Scientist: The target is the UPF0125 protein CBR65_16870 from Gammaproteobacteria, or possibly one domain of it: MADFDLITVEVAYALPHQQKIIELLVEPGTTALQAVERSGIVKIFPEIEITSARMGIFGQALGTKGLNPPDTYELHPGDRVEIYRPLKSDPKEARRKRAEKTKEADTGD

The starting nanobody, numbered sequentially along its chain, is: QVQLVETGGGLVQPGGSLRLSCTASGFTIAGLLITWYRQAPGKQRELVAVIYSDPTKTNYTDSVRGRFTISRDNTKNMVYLQMNSLKPEDTAVYYCNVNGPNSWGQGTQVTVSS

Co-folded model of the target and the binder:
């Protein structure tokens, strides 16, 4: 691959009972978002909203702790872009819903 | 159904030419990195030619440089490998691929023999 100026990367999406890993050849300078787009993984899992999906590499969320966000993070050889499931059980959202439920009970009398 | 189908192989004399075709169905090839690989008997698959995401850029393994030309026709959703000045060492099954080596089609056999 070095003779062709290409790097090997992976795109992964894990559900509770299955995991899909797609290996890609990409040019240096390819971003995490581009790799996800080119992989076709969204065709397999349409619930992925590619423009807002949270992504990580080696357990670190992109766009945090000095890492570029998915649309500007340039991949290195051997990187695996891990696409996180859509947020359905956000702890902050769950706390807010419980507070709202308590408020409704107080007022629903 | 997503598919890549290779055609155009055959038996040819040394010095001859063949044009291989790769037809994509179920997806669009425009903007994708496309590769041709080959596998000779008893050998590992090797990358032979690349047309990059920038379609003006191509590259080849040294043994075919100057003899093989990769190209694409986005309107037909097809990729080609023009093989000129064929040699017995070019005998192999040829495969096209997108996204790298996750899955392989049947390939097309090229046999260069006198």
């Amino acid at each position: 691959m070095a003779d062709f100026d290409l790097i090997t990367v992976e795109v992964a999406y894990a559900l509770p009972h299955q995991q899909k890993i797609i290996e890609l050849l990409v040019e240096p300078g390819t971003t995490a978002l581009q790799a996800v787009e080119r992989s076709g993984i969204v065709k397999i899992f349409p619930e992925i909203e590619i423009t807002s999906a949270r992504m990580g590499i080696f357990g670190q969320a992109l766009g945090t702790k000095g890492l570029n966000p998915p649309d500007t993070y340039e991949l290195h050889p051997g990187d695996r872009v891990e696409i996180y499931r859509p947020l359905k059980s956000d702890p902050k959202e769950a706390r807010r819903k419980r507070a709202e439920k308590t408020k409704e009970a107080d007022t629903g009398d | 159904q997503v598919q890549l189908v290779e055609t155009g192989g055959g038996l040819v004399q040394p010095g001859g030419s063949l044009r291989l075709s790769c037809t994509a169905s179920g997806f669009t090839i425009a903007g994708l990195l496309i590769t041709w690989y080959r596998q000779a008997p008893g050998k590992q698959r090797e990358l032979v030619a690349v047309i990059y995401s920038d379609p003006t850029k191509t590259n080849y393994t040294d043994s075919v440089r100057g003899r093989f030309t990769i190209s694409r026709d986005n309107t037909k959703n097809m990729v080609y490998l023009q093989m000129n000045s064929l040699k017995p060492e070019d005998t192999a099954v040829y495969y096209c691929n997108v996204n790298g080596p996750n899955s392989w089609g049947q390939g097309t056999q090229v046999t260069v023999s006198s």

Colleague: The structures and binding outcomes here are all computational estimates, and none has been measured.

Scientist: Does P101->L in CDR3 make the binder stick better?

Colleague: No, predicted binding is much worse. The binder's P101 only grazes the target's E23, yet with leucine the model finds no reliable binding position. So faint a contact doesn't explain the drop.

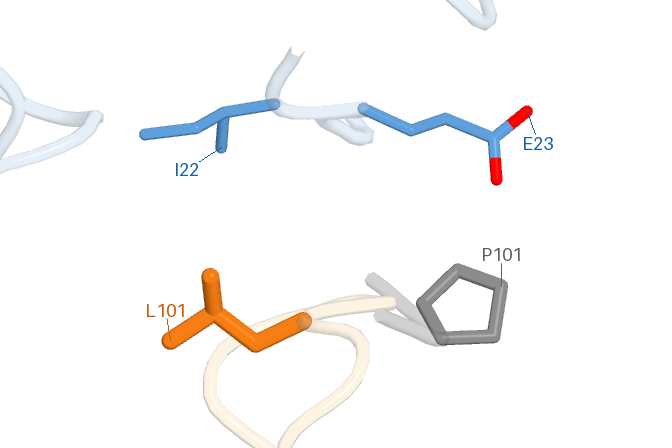
P101->L overlaid on the earlier pose near I22 and E23, with the old side chain gray, the new one orange and target residues blue. Dashes in these pictures mark polar contacts in a single prediction; a bond that most other predictions lack is treated as absent in the text.

Scientist: Could S53->A/N102->G give a tighter hold?

Colleague: No, the modelled hold is far looser. S53 in CDR2 hydrogen-bonds to the target's E27 and R38, while N102 in CDR3 rests against its I22 and E23 and bonds to the E23 backbone. Both polar side chains go, and no dependable pose remains. Either edit could be responsible.

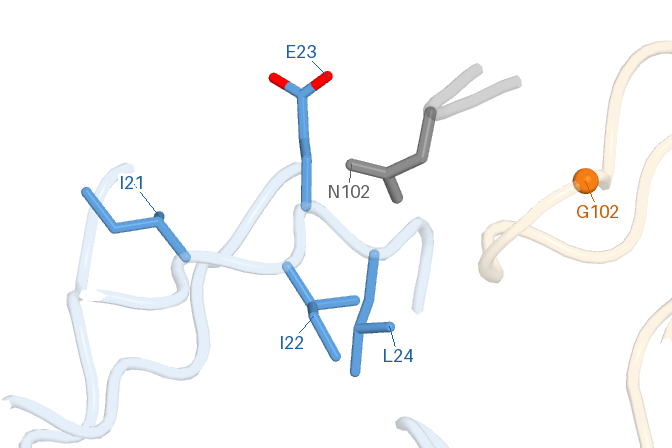
N102->G overlaid on the earlier pose, beside target residues I21 to L24.

Scientist: Is the N99->Y version a better binder than the current lead?

Colleague: No, it's predicted to be much poorer. N99 in CDR3 lies against the target's L24 and hydrogen-bonds to its R38 backbone. The variant has no convincing placement, perhaps because a bulky ring can't reproduce the small amide's bond.

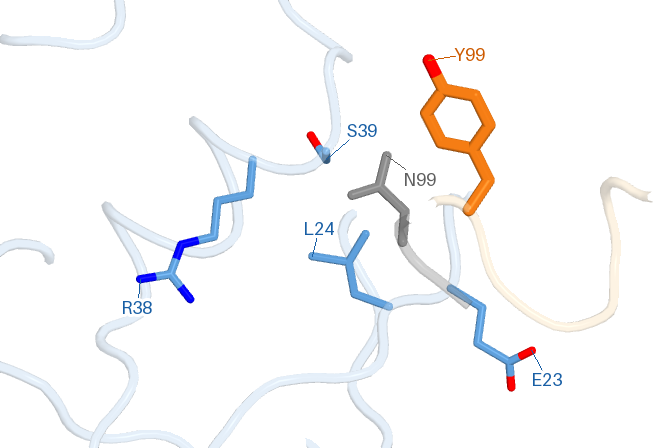
N99->Y overlaid on the earlier pose, with target E23, L24, R38 and S39.

Scientist: Is the L32->D variant stronger?

Colleague: No, it's computed to be far weaker. L32 in CDR1 leans on the target's R38. Aspartate might seem a natural partner for arginine, but no clear binding mode emerges. A charge may be poorly accommodated here.

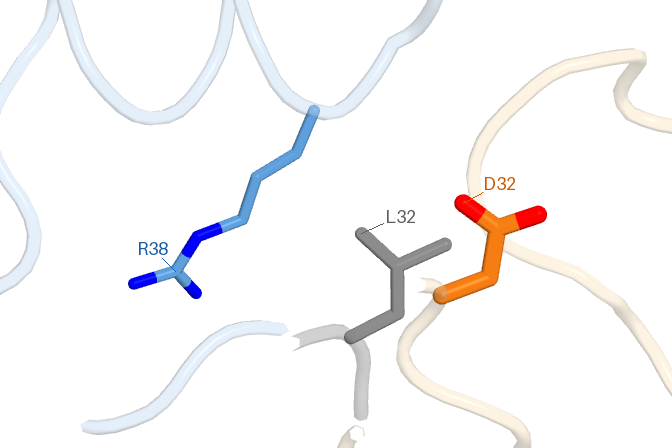
L32->D beside target R38.

Scientist: Does L32->N/S53->I leave the target bound more firmly?

Colleague: Yes, more firmly in the prediction, so this becomes the current lead. N32 only brushes the target's R38. I53 trades serine's hydrogen bonds to E27 and R38 for packing against R38, and the binder's N99 loses touch with the target's L24. Isoleucine may suit arginine's hydrocarbon stretch, but neither edit can take the credit alone.

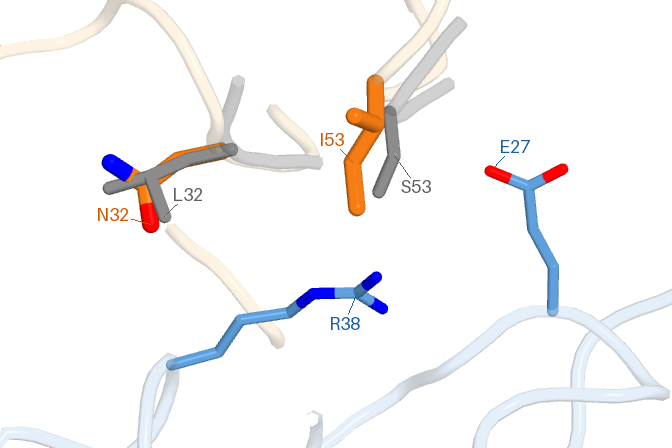
L32->N/S53->I with target E27 and R38.

Scientist: Does Y52->I improve binding?

Colleague: No, predicted binding falls sharply. Y52 in CDR2 hydrogen-bonds to the target's F4 backbone and presses against its L6 and E27. Isoleucine is hydrophobic but has neither ring nor hydroxyl, and the model can't place the variant with confidence.

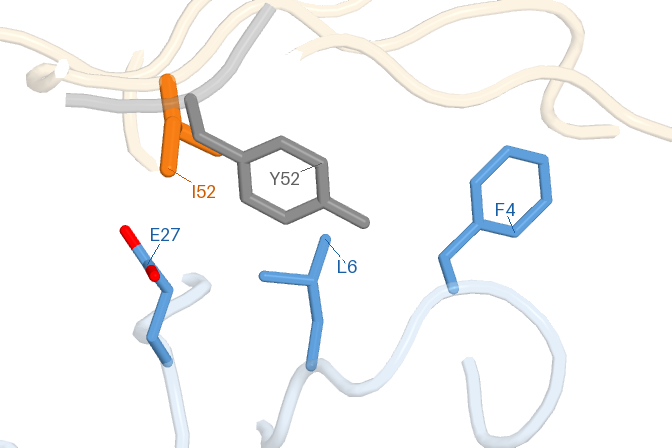
Y52->I overlaid on the earlier pose, with target F4, L6 and E27.

Scientist: Could L33->N/Y52->H tighten the hold?

Colleague: No, the expected hold is much looser. L33 in CDR1 and Y52 both touch the target's L6, and the variant has no reliable pose. More polar neighbours may suit that leucine badly, though this step can't separate the edits.

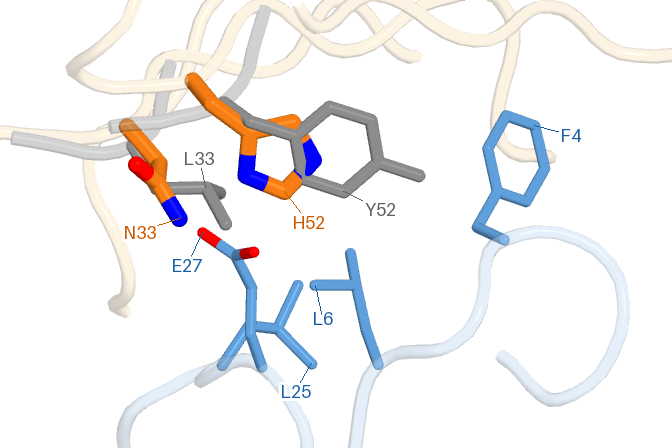
L33->N/Y52->H overlaid on the earlier pose, with target F4, L6, L25 and E27.

Scientist: Is the Y52->E version a better binder?

Colleague: No, it's modelled as far poorer, without a settled position. Glutamate removes the ring and would put a negative charge near the target's greasy L6 and acidic E27, probably an unfavorable setting.

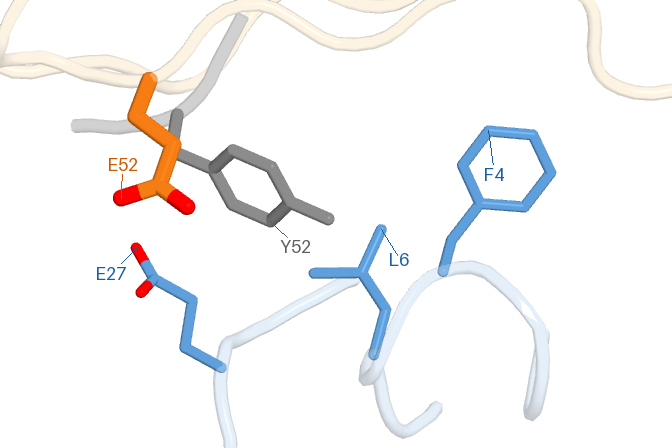
Y52->E overlaid on the earlier pose, with target F4, L6 and E27.

Scientist: Is the I34->N variant stronger than the current lead?

Colleague: Yes, it's predicted to be stronger, and the edit is kept. Neither residue at this CDR1 position makes lasting contact with the target. The effect may be indirect, through loop shape, but the contacts don't explain it.

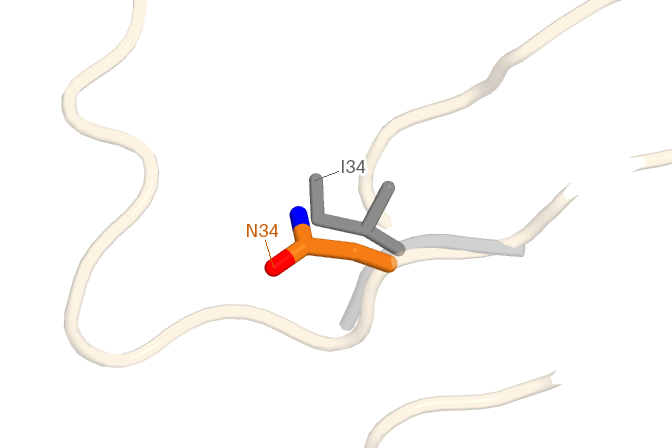
I34->N, with no target residue close enough to be drawn.

Scientist: Does V50->I leave the target bound more firmly?

Colleague: No, far less firmly by the computation. V50 in CDR2 nestles against the target's F4 and L6. Isoleucine adds just one carbon, yet no trustworthy pose results, suggesting there is little spare room.

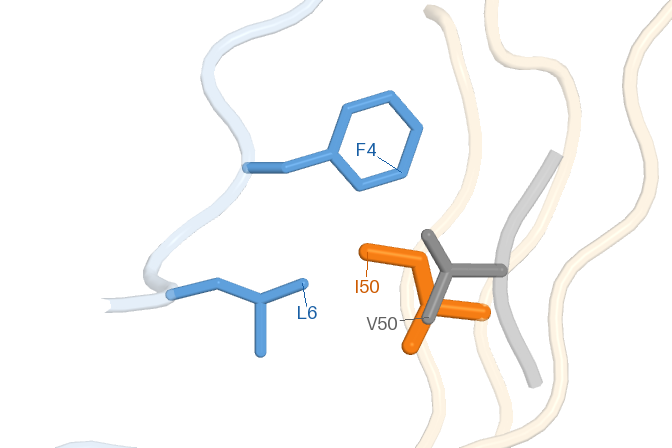
V50->I beside target F4 and L6.

Scientist: Does Y52->S make the binder stick better?

Colleague: No, predicted binding is much worse, with no clear placement. Serine keeps a hydroxyl, but it is probably too short to reach the target's F4 backbone or cover L6 and E27.

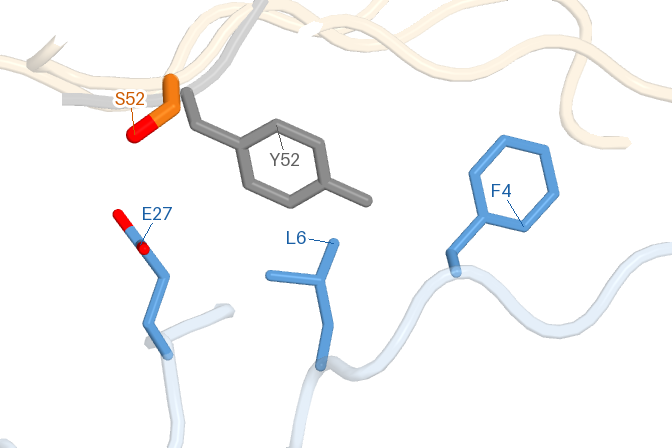
Y52->S overlaid on the earlier pose, with target F4, L6 and E27.

Scientist: Could Y52->H alone give a tighter hold?

Colleague: No, the modelled hold is far looser, and the pose is uncertain even with L33 intact. Histidine offers a ring, but a smaller, more polar one. Together, the replacements suggest the site needs tyrosine's combination of reach, packing and hydrogen bonding.

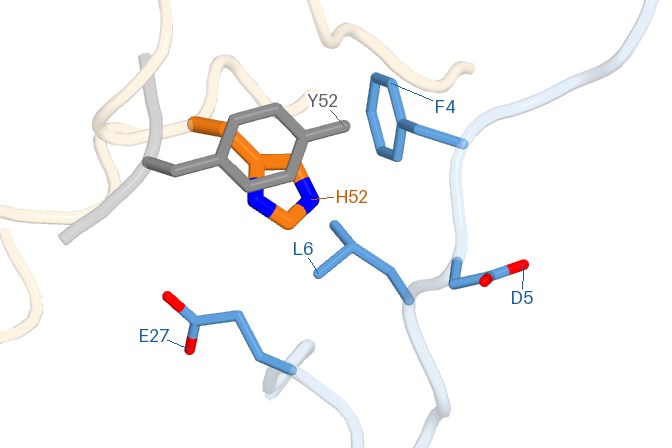
Y52->H with target F4, D5, L6 and E27.

Scientist: Is P101->L, made on the current lead, a better binder?

Colleague: Yes, it's predicted to be better, and it carries forward. Proline here lies against the target's L25. Leucine instead lightly touches I22, E23, L24, R38 and S39, while the binder's L33 picks up L25. This same edit fares badly in the starting design, so its effect seems to depend on the edits kept since.

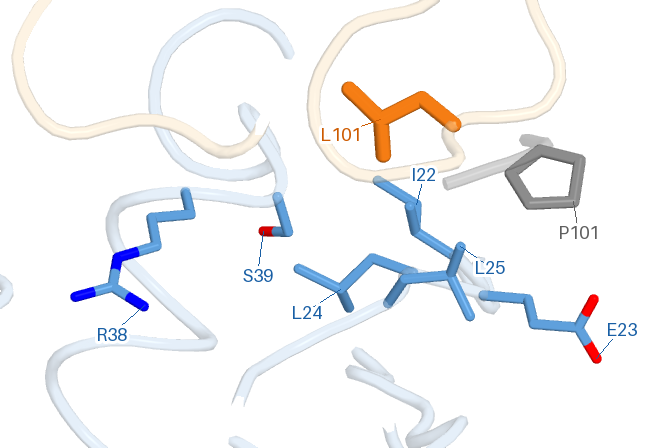
P101->L with target I22 to L25, R38 and S39.

Scientist: Is the N59->V variant stronger?

Colleague: No, it's expected to be far weaker. N59 in CDR2 touches the target's F4 and hydrogen-bonds to its D3 backbone. Valine touches both but can't form that bond. Elsewhere, the binder's L33 shifts from target L25 to V26 and N99 gains packing on R38, while L47 loses M1 and I53 loses a backbone bond to E27.

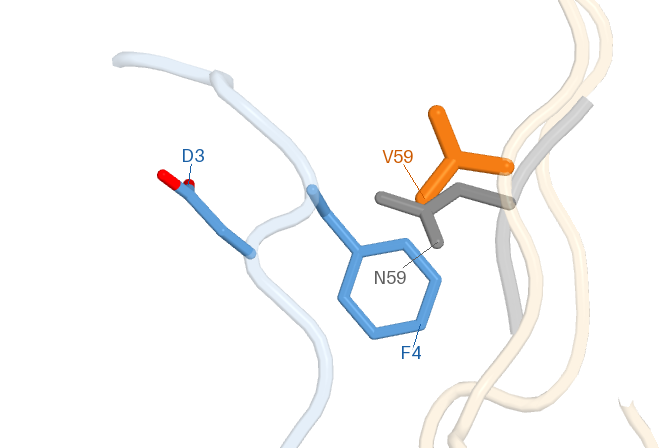
N59->V beside target D3 and F4.

Scientist: Does N59->T leave the target bound more firmly?

Colleague: No, less firmly in the model, though the drop is smaller than with valine. Threonine keeps the target's F4 but misses the D3 bond. The binder's K57 gains a salt bridge to target D5, while L33 loses L25. Both replacements branch near the backbone and lack an amide, either of which may matter.

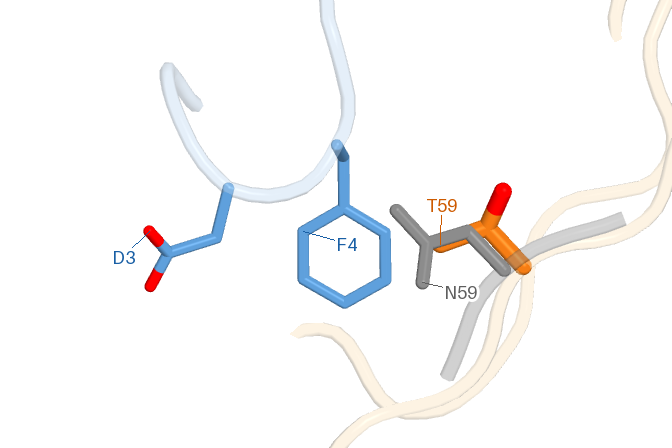
N59->T beside target D3 and F4.

Scientist: Does G31->T/N99->D improve binding?

Colleague: No, predicted binding is much worse, with no dependable pose. G31 in CDR1 skims the target's R38, while N99 bonds backbone to backbone with L25 and also to the R38 backbone. Aspartate's side chain can't donate a hydrogen bond, and threonine may crowd the loop, but their effects aren't separable.

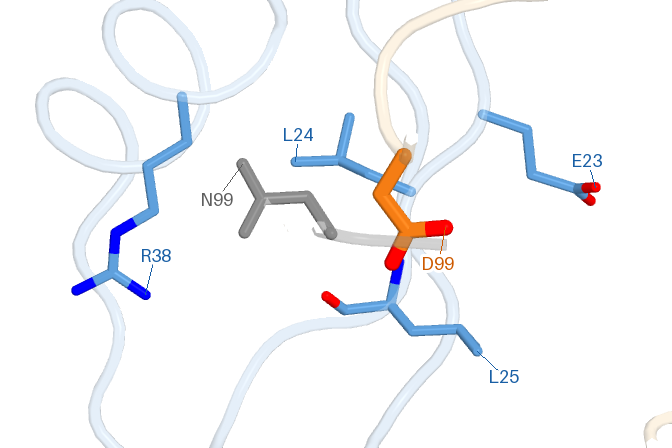
N99->D with target E23, L24, L25 and R38.

Scientist: Could F27->I give a tighter hold?

Colleague: Yes, the computed hold is tighter, making this the current lead. The binder's F27 in CDR1 rests on the target's R38 and G40, whereas isoleucine makes no steady contact, and V50 also loses the target's L6. Those losses don't explain the gain.

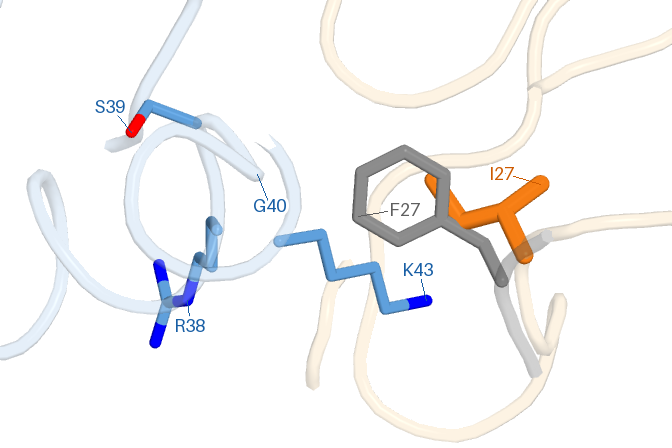
F27->I with target R38, S39, G40 and K43.

Scientist: Which design is best overall?

Colleague: The one carrying F27->I/L32->N/I34->N/S53->I/P101->L. It has a confidently modelled interface and is predicted to bind far better than the start.

Its sequence is: QVQLVETGGGLVQPGGSLRLSCTASGITIAGNLNTWYRQAPGKQRELVAVIYIDPTKTNYTDSVRGRFTISRDNTKNMVYLQMNSLKPEDTAVYYCNVNGLNSWGQGTQVTVSS

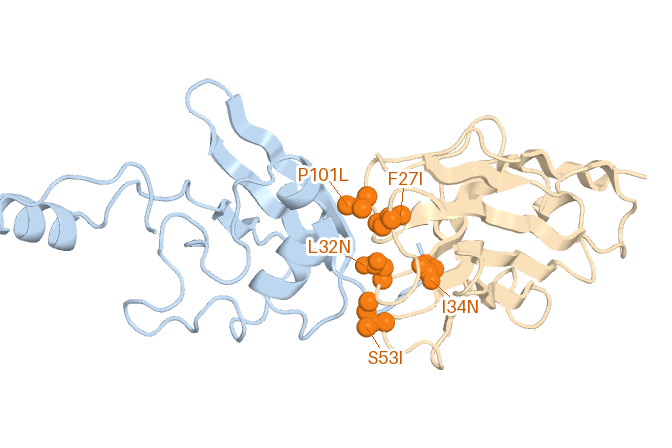
The final complex, with the target pale blue, the binder pale orange and side chains that differ from the start as orange spheres.

Scientist: What does this target want from a binder?

Colleague: The predictions favor snug packing around the target's F4 and L6, supported by hydrogen bonds to its backbone. The binder's L47, V50, N59 and T61 surround F4, and L33 covers L6 and L25. Tyrosine at 52 looks essential, bonding to the F4 backbone while touching L6 and E27. Position 50 favors compact valine, and 59 favors asparagine, although its D3 bond is absent from the final model.

Around the target's R38, the favored arrangement has hydrophobic I53 against the arginine and small, neutral N99 bonding to the R38 and L25 backbones. The binder's L101 meets target S39, and its G26 backbone bonds to K43. N34 and I27 are favored without steady contacts of their own.

The predictions argue against replacing Y52, adding bulk at 50 or 99, putting valine or threonine at 59, or placing aspartate at 32 just because an arginine is nearby. Leucine at 101 is favored only once N32, N34 and I53 are in place.